# Side-chain requirements for a minibinder against a Bacillus regulatory protein

The site studied on this Bacillus regulatory protein posed a problem of mixed chemistry. Its helices and loops placed aromatic rings among amides and charged groups, so a binder had to cover nonpolar surface without depriving polar atoms of both water and hydrogen-bond partners.

The target sequence was: MSFSHFEKQKAKLFSGVSTVTSNQNEATEKGKIPSMWSLYRERFPHKERQDMKRDTIALYSDYESEEYGAYTFSIGTFADQHEKAANVISLPASEYAVFVSRRGRIEEVVFETWQEIWTWAEKNLRTYTGDYEVYGEQAVNPENAQVAIYIAVDRKK

The starting design, a helical minibinder of 67 residues, was: MLPYEAFGRMMLKYLAKKVEKKYPDDPEAREVVRRAREMARRMERGEEVDMEEVARLIREMFEILRR

Here is the predicted structure of the unmutated complex.
Amino acid sequence: MSFSHFEKQKAKLFSGVSTVTSNQNEATEKGKIPSMWSLYRERFPHKERQDMKRDTIALYSDYESEEYGAYTFSIGTFADQHEKAANVISLPASEYAVFVSRRGRIEEVVFETWQEIWTWAEKNLRTYTGDYEVYGEQAVNPENAQVAIYIAVDRKK
Amino acid sequence: MLPYEAFGRMMLKYLAKKVEKKYPDDPEAREVVRRAREMARRMERGEEVDMEEVARLIREMFEILRR
């Protein structure tokens, strides 16, 4: 089980590039997520990301209907309050269930971790106010990576 | 198998299980589950499938679960 712990976080801002998609769309060759990653990596090479000293964040937000409907997928970083960016997304203060992947090929371990999240016994706690993947120091080698996934929850529901 | 095919197959299996659990006695839901599981089996055998049909099955199950 990739579940690690619960963690409370203050409200924060995210800045990056975004697209609207759905899981039914991502199940086809017309899926947008792989091309968003390709574009992001091309525009922000690994060296530049290291120089910024910020983790790359993949954010799932603006859920129309939980995992069943459309959502916004974004790649970027958590932003300073005064950062001038065209695409700023606000995440409310929230508690998160944190899942830490096994170490392995990045696409495989992230996919496996999402499968655990979707079958998680406490998934009824999910609020869908913004969920995100953290690509930090442990994710720099895509062939031997570990990724943390933060799932917004409300344990008082 | 291409990454989106693996994702589609996983979604079919996940949603079929969820629909079946939520609506075990609904004939319409049971038929969609049967079709989803048959499609997933074809994909597991390496058969060439219409991914638009896979997406349509996923959408049908999503609509059932949104009720």
């Amino acid at each position: 089980m990739s579940f690690s712990h619960f963690e409370k976080q203050k409200a924060k801002l995210f800045s990056g590039v975004s697209t609207v998609t759905s899981n039914q769309n991502e199940a086809t060759e017309k899926g947008k997520i792989p091309s968003m990653w390709s574009l992001y990596r091309e525009r922000f090479p690994h060296k530049e990301r290291q120089d910024m000293k910020r983790d790359t964040i993949a954010l799932y937000s603006d859920y129309e209907s939980e995992e069943y409907g459309a959502y916004t997928f974004s790649i970027g970083t958590f932003a300073d309050q005064h950062e001038k960016a065209a695409n700023v997304i606000s995440l409310p203060a929230s508690e998160y269930a944190v899942f830490v992947s096994r170490r392995g090929r990045i696409e495989e371990v992230v996919f496996e971790t999402w499968q655990e999240i979707w079958t998680w016994a406490e998934k009824n706690l999910r609020t869908y106010t913004g969920d995100y993947e953290v690509y930090g120091e442990q994710a720099v080698n895509p062939e031997n990576a570990q990724v943390a996934i933060y799932i917004a929850v409300d344990r008082k529901k | 198998m291409l990454p989106y095919e693996a994702f589609g197959r996983m979604m079919l299996k996940y949603l079929a299980k969820k629909v079946e659990k939520k609506y075990p006695d609904d004939p319409e839901a049971r038929e969609v589950v049967r079709r989803a599981r048959e499609m997933a089996r074809r994909m597991e055998r390496g058969e060439e499938v219409d991914m638009e049909e896979v997406a349509r099955l996923i959408r049908e199950m999503f609509e059932i679960l949104r009720r």

In each round a script made one edit to the best design so far, the incumbent. All structures and effects came from computation, and none was established by experiment.

## Helix 1 and the target surface beneath it

Round 1 tested Met10Lys, and the binder was predicted to bind worse. The methionine, on helix 1, had rested against target Phe111, Gln115 and Trp118. No reliable pose was obtained for the variant, but a charge would plausibly be costly to bury on this largely aromatic surface.

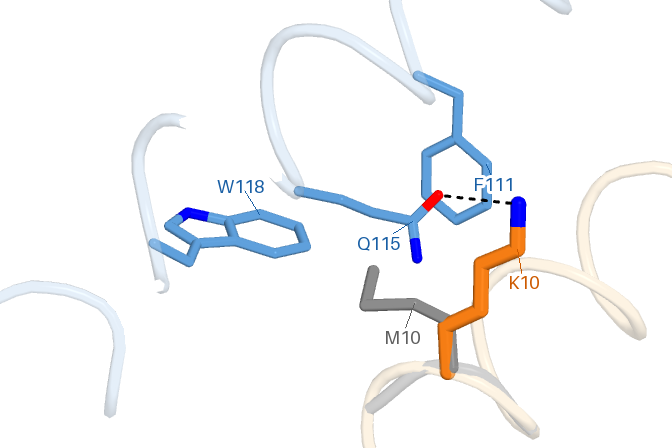
Met10Lys is shown with the old side chain in gray, the new one in orange, and target Phe111, Gln115 and Trp118 in blue. These views use one predicted model apiece and draw its polar contacts as dashes; the text counts only contacts that most of the models share.

In the Tyr4Lys variant of round 2, the modelled interaction was greatly weakened. The tyrosine, near the start of helix 1, had lain across target Ala27, Thr28 and Glu29. The variant could not be placed with confidence, although the result suggested that a positive charge near Glu29 was no substitute for a broad ring.

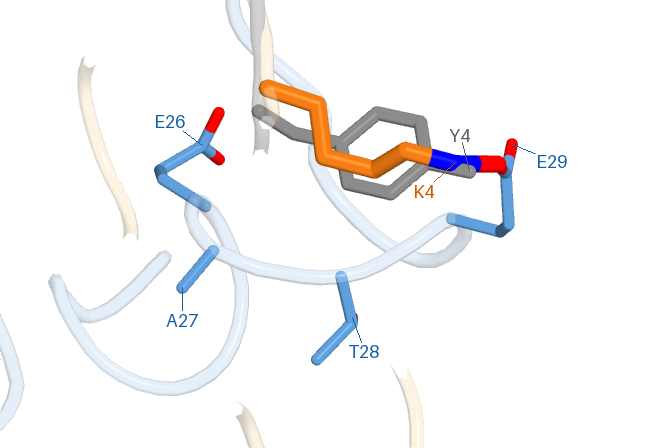
Tyr4Lys is shown beside target Glu26, Ala27, Thr28 and Glu29.

When the binder took on Leu15Trp in round 3, its predicted engagement with the target was enhanced. The helix 1 leucine had only grazed target Tyr68, whereas tryptophan packed against Glu67, Tyr68 and Trp118. Binder Met11 also reached target Asn23, while binder Phe7 lost target Trp118 and binder Met10 lost both Gln115 and Trp118. The large indole apparently covered enough new surface to outweigh these losses, and the variant became the incumbent.

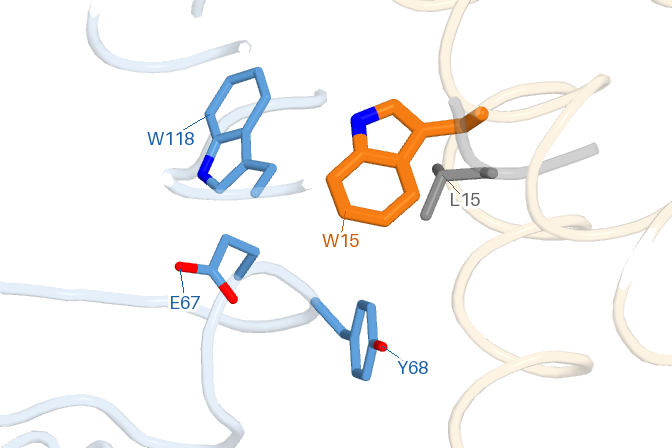
Leu15Trp is shown with target Glu67, Tyr68 and Trp118.

With Gly8Ser in round 4, binding was expected to be far poorer. Serine turned this helix 1 position's marginal contact with target Ala27 into packing, and binder Ala6, Phe7 and Met10 gained target Phe111, Trp118 and Gln115, respectively. However, binder Trp15 left target Trp118, binder Phe62 left target Asn23, and binder Arg66 lost a hydrogen bond to target Ser65. Even a small side chain may have shifted the seating of both helices. Glycine was retained.

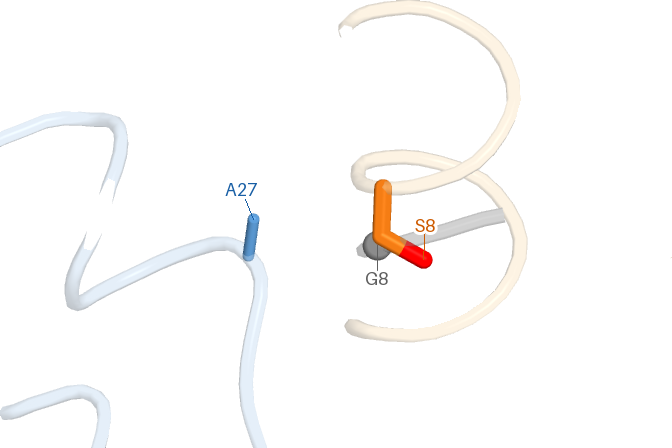
Gly8Ser is shown opposite target Ala27.

## Helix 3 and the region around target Tyr68

Round 5 introduced Phe62Tyr, and recognition of the target was predicted to deteriorate sharply. The phenylalanine, on helix 3, had contacted target Asn23, Gln24 and Tyr68. Tyrosine added only a hydroxyl, which may have been hard to accommodate, but no dependable pose was available to show this.

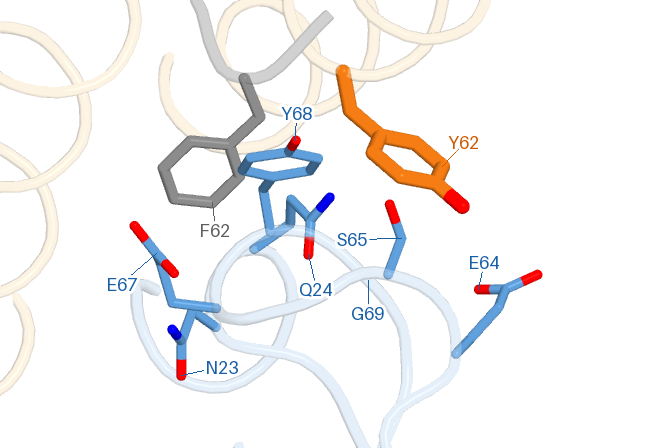
Phe62Tyr is shown among target residues including Asn23, Gln24, Glu67 and Tyr68.

The complex bearing Leu65Phe, in round 6, was computed to be much looser than that of the incumbent. The leucine, a turn further along helix 3, had leaned on target Tyr68. The variant's placement was uncertain; perhaps a rigid ring was too bulky for a space that suited a branched aliphatic chain.

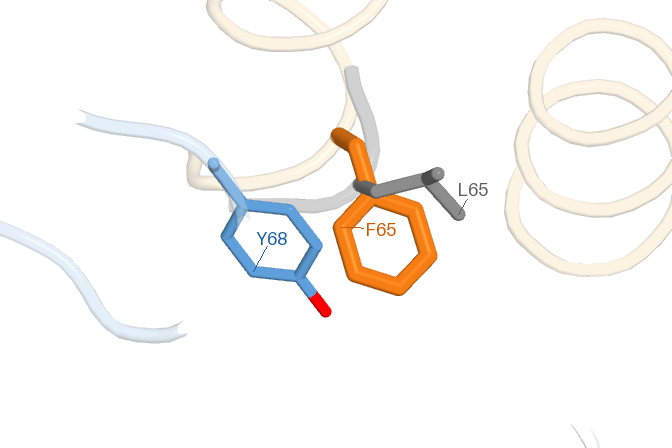
Leu65Phe is shown next to target Tyr68.

## The binder's amino terminus and the target segment from Asn23 to Glu29

Given Tyr4Leu in round 7, the binder was predicted to bind worse. Leucine touched the same target residues as tyrosine, namely Ala27, Thr28 and Glu29. Together with the larger penalty for lysine, this suggested that a nonpolar chain could do part of the work, but that a flat ring covered the segment better.

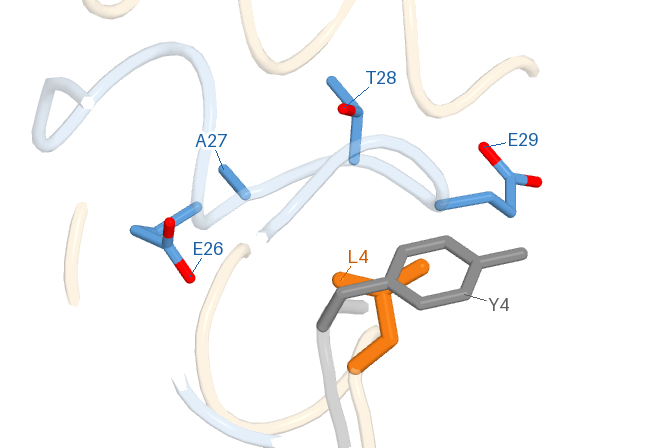
Tyr4Leu is shown along target Glu26, Ala27, Thr28 and Glu29.

In the Phe62Met variant of round 8, the computed interaction was severely weakened, and no trustworthy pose emerged. Methionine is nonpolar but flexible, and presumably could not reproduce the ring's fit between target Asn23, Gln24 and Tyr68.

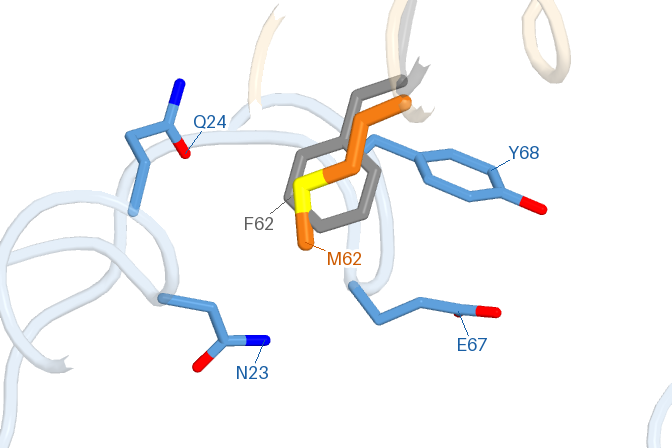
Phe62Met is shown with target Asn23, Gln24, Glu67 and Tyr68.

Once the binder acquired Pro3Gly in round 9, its modelled engagement was enhanced. Neither residue, in the loop preceding helix 1, made a persistent contact with the target, so contacts did not explain the result. Glycine may have let the terminus settle more freely. The edit joined Leu15Trp in the incumbent.

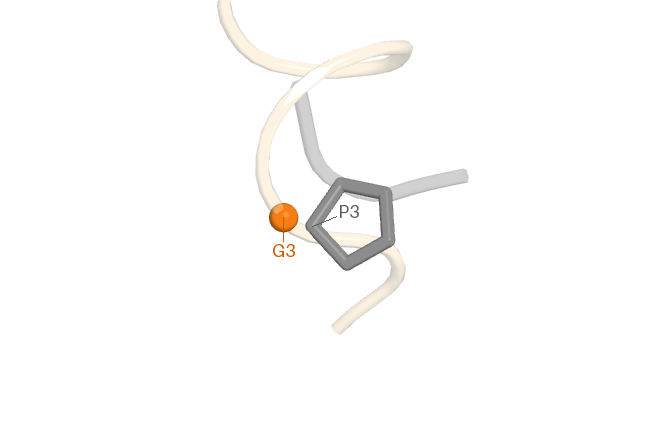
Pro3Gly is shown with no target residue near enough to be drawn.

Round 10 applied Phe62Tyr to this new incumbent, and binding was again expected to be far poorer. This time the ring was seen to keep its contacts with target Asn23, Gln24 and Tyr68 and to add a hydrogen bond to Asn23, while binder Leu2 reached target Glu107. These gains did not account for the outcome. Possibly the hydrogen bond failed to repay the cost of removing the hydroxyl from water.

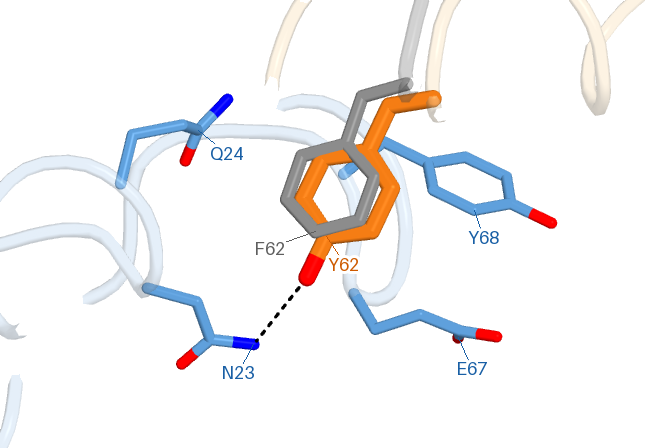
Phe62Tyr is shown beside target Asn23, Gln24, Glu67 and Tyr68.

With Phe62Ser in round 11, predicted recognition deteriorated greatly. Serine still touched target Tyr68 but no longer reached Asn23 or Gln24. Binder Lys18 gained a salt bridge to target Glu67 and a hydrogen bond to target Tyr68, which apparently could not replace a ring spanning both target segments.

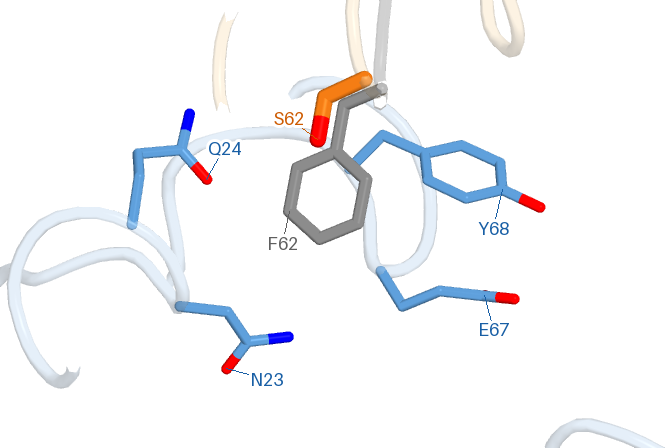
Phe62Ser is shown facing target Asn23, Gln24, Glu67 and Tyr68.

The complex bearing Arg59His, in round 12, was predicted to be about as tight as that of the incumbent. Both side chains merely brushed target Gln24 from helix 3, consistent with a peripheral position. The incumbent kept its arginine.

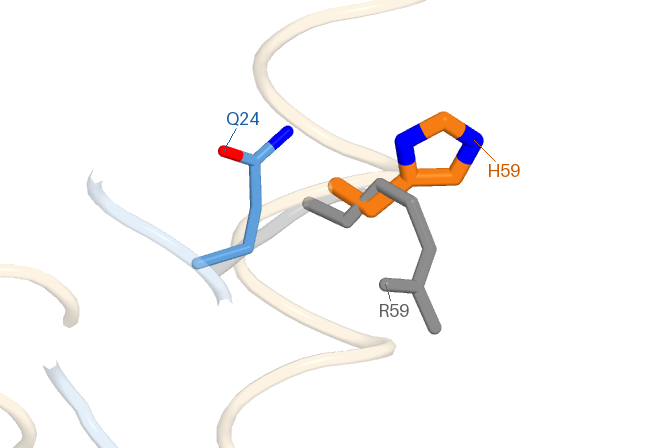
Arg59His is shown near target Gln24.

Round 13 tried Phe62Trp, and the binder was expected to bind far worse. The variant had no well-defined pose, but the indole was probably too large for the space between target Asn23, Gln24 and Tyr68. Tyrosine, methionine, serine and tryptophan had now all fared badly, implying a preference for phenylalanine's size, flatness and lack of polar groups.

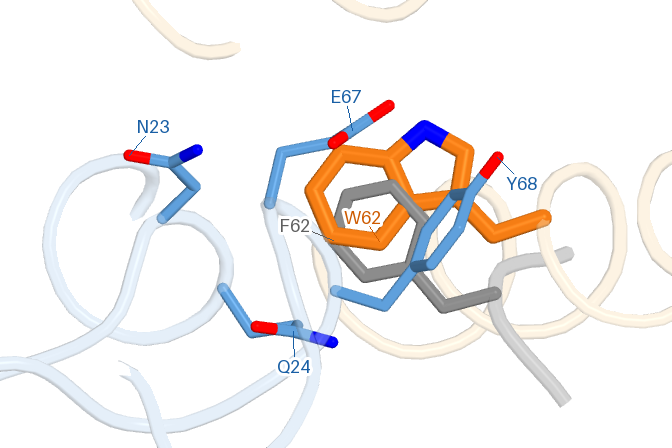
Phe62Trp is shown amid target Asn23, Gln24, Glu67 and Tyr68.

In the Met1Tyr variant of round 14, the modelled interaction was greatly weakened. At the tip of the binder's terminal loop, both residues packed against target Glu107, so the contacts left the loss unexplained.

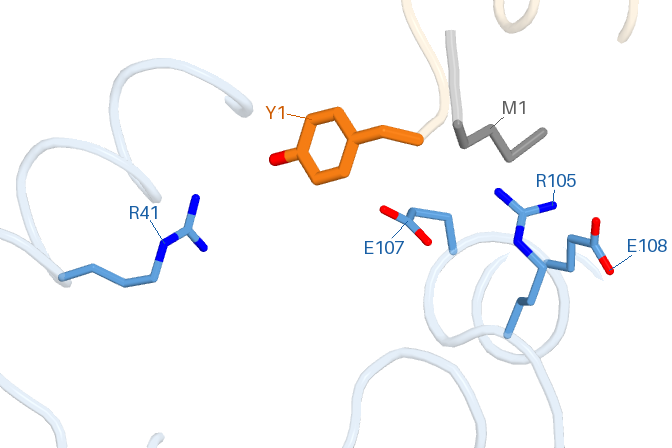
Met1Tyr is shown with target Arg41, Arg105, Glu107 and Glu108.

When the binder took on Ile58Tyr in round 15, its predicted engagement was badly impaired. The isoleucine had met target Gln24 one helical turn from binder Phe62. A long ring with a polar tip may have crowded this junction, though the variant's pose remained unresolved.

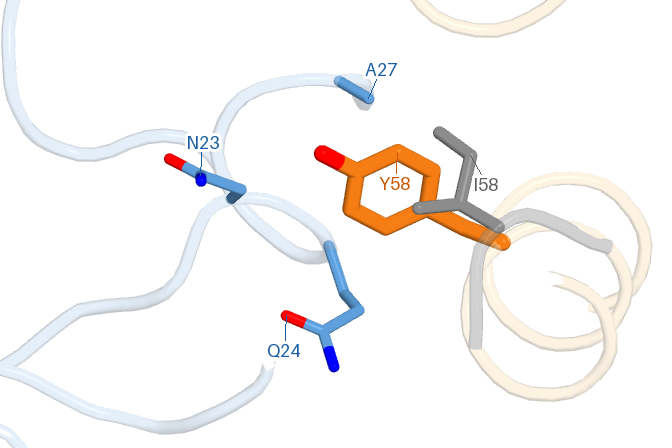
Ile58Tyr is shown beside target Asn23, Gln24 and Ala27.

## Helix 1 at target Trp118

With Tyr14Phe in round 16, binding was expected to be far better. In the starting design this tyrosine had formed hydrogen bonds to target Glu67 and the backbone of Trp118, but in the incumbent it only packed against Trp118 and Thr119. Phenylalanine kept that packing and added target Gln115, and binder Leu2 gained target Glu107. Removing a hydroxyl that no longer had a target partner probably made the ring cheaper to bury. The edit was kept.

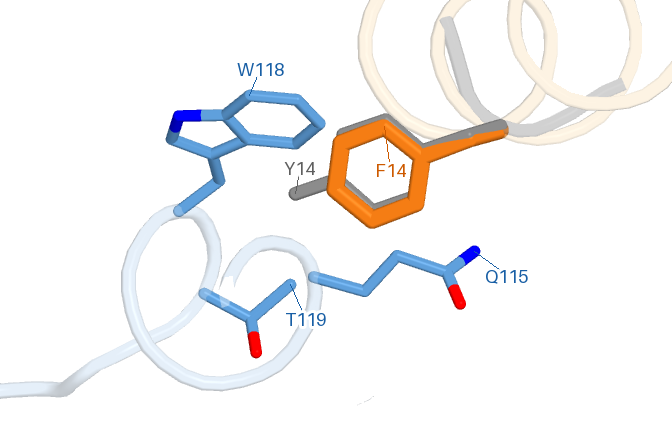
Tyr14Phe is shown against target Gln115, Trp118 and Thr119.

## The interface as a whole

The best design overall combined Pro3Gly, Tyr14Phe and Leu15Trp. Its interface was modelled with confidence, and it was predicted to bind far better than the starting design.

Its sequence was: MLGYEAFGRMMLKFWAKKVEKKYPDDPEAREVVRRAREMARRMERGEEVDMEEVARLIREMFEILRR

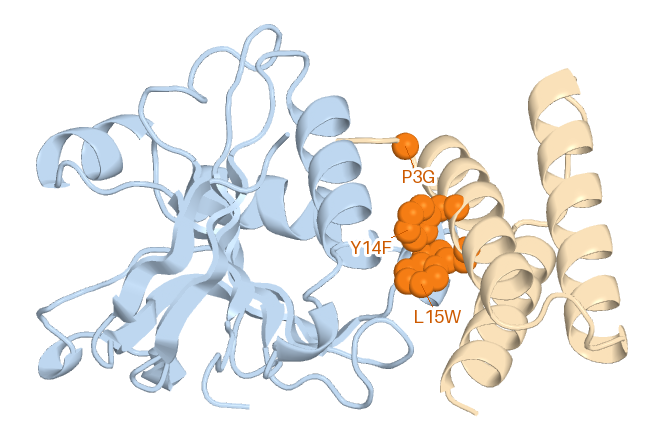
The final complex is shown with the target in pale blue, the binder in pale orange, and the side chains that differ from the start as orange spheres.

The predictions favored a largely nonpolar binding face, with each side chain sized to its position. On binder helix 1, this meant a ring without a hydroxyl at position 14 and a large aromatic at 15, both against target Trp118, while binder Phe7, Met10 and Met11 covered target Phe111. Near target Ala27, tyrosine was preferred at binder position 4 and glycine at 8. In the binder's terminal loop, methionine was preferred at 1 and glycine at 3.

On helix 3, the predictions favored phenylalanine at position 62, bridging target Asn23, Gln24 and Tyr68, with the binder's aliphatic Ile58 and Leu65 on either side. Position 59 tolerated histidine, and the polar contacts of binder Lys18, Glu52 and Arg66 went untested. The predictions argued against lysine at binder positions 4 and 10, against aromatic replacements at 1, 58 and 65, and against trading a well-fitted ring for additional polar contacts.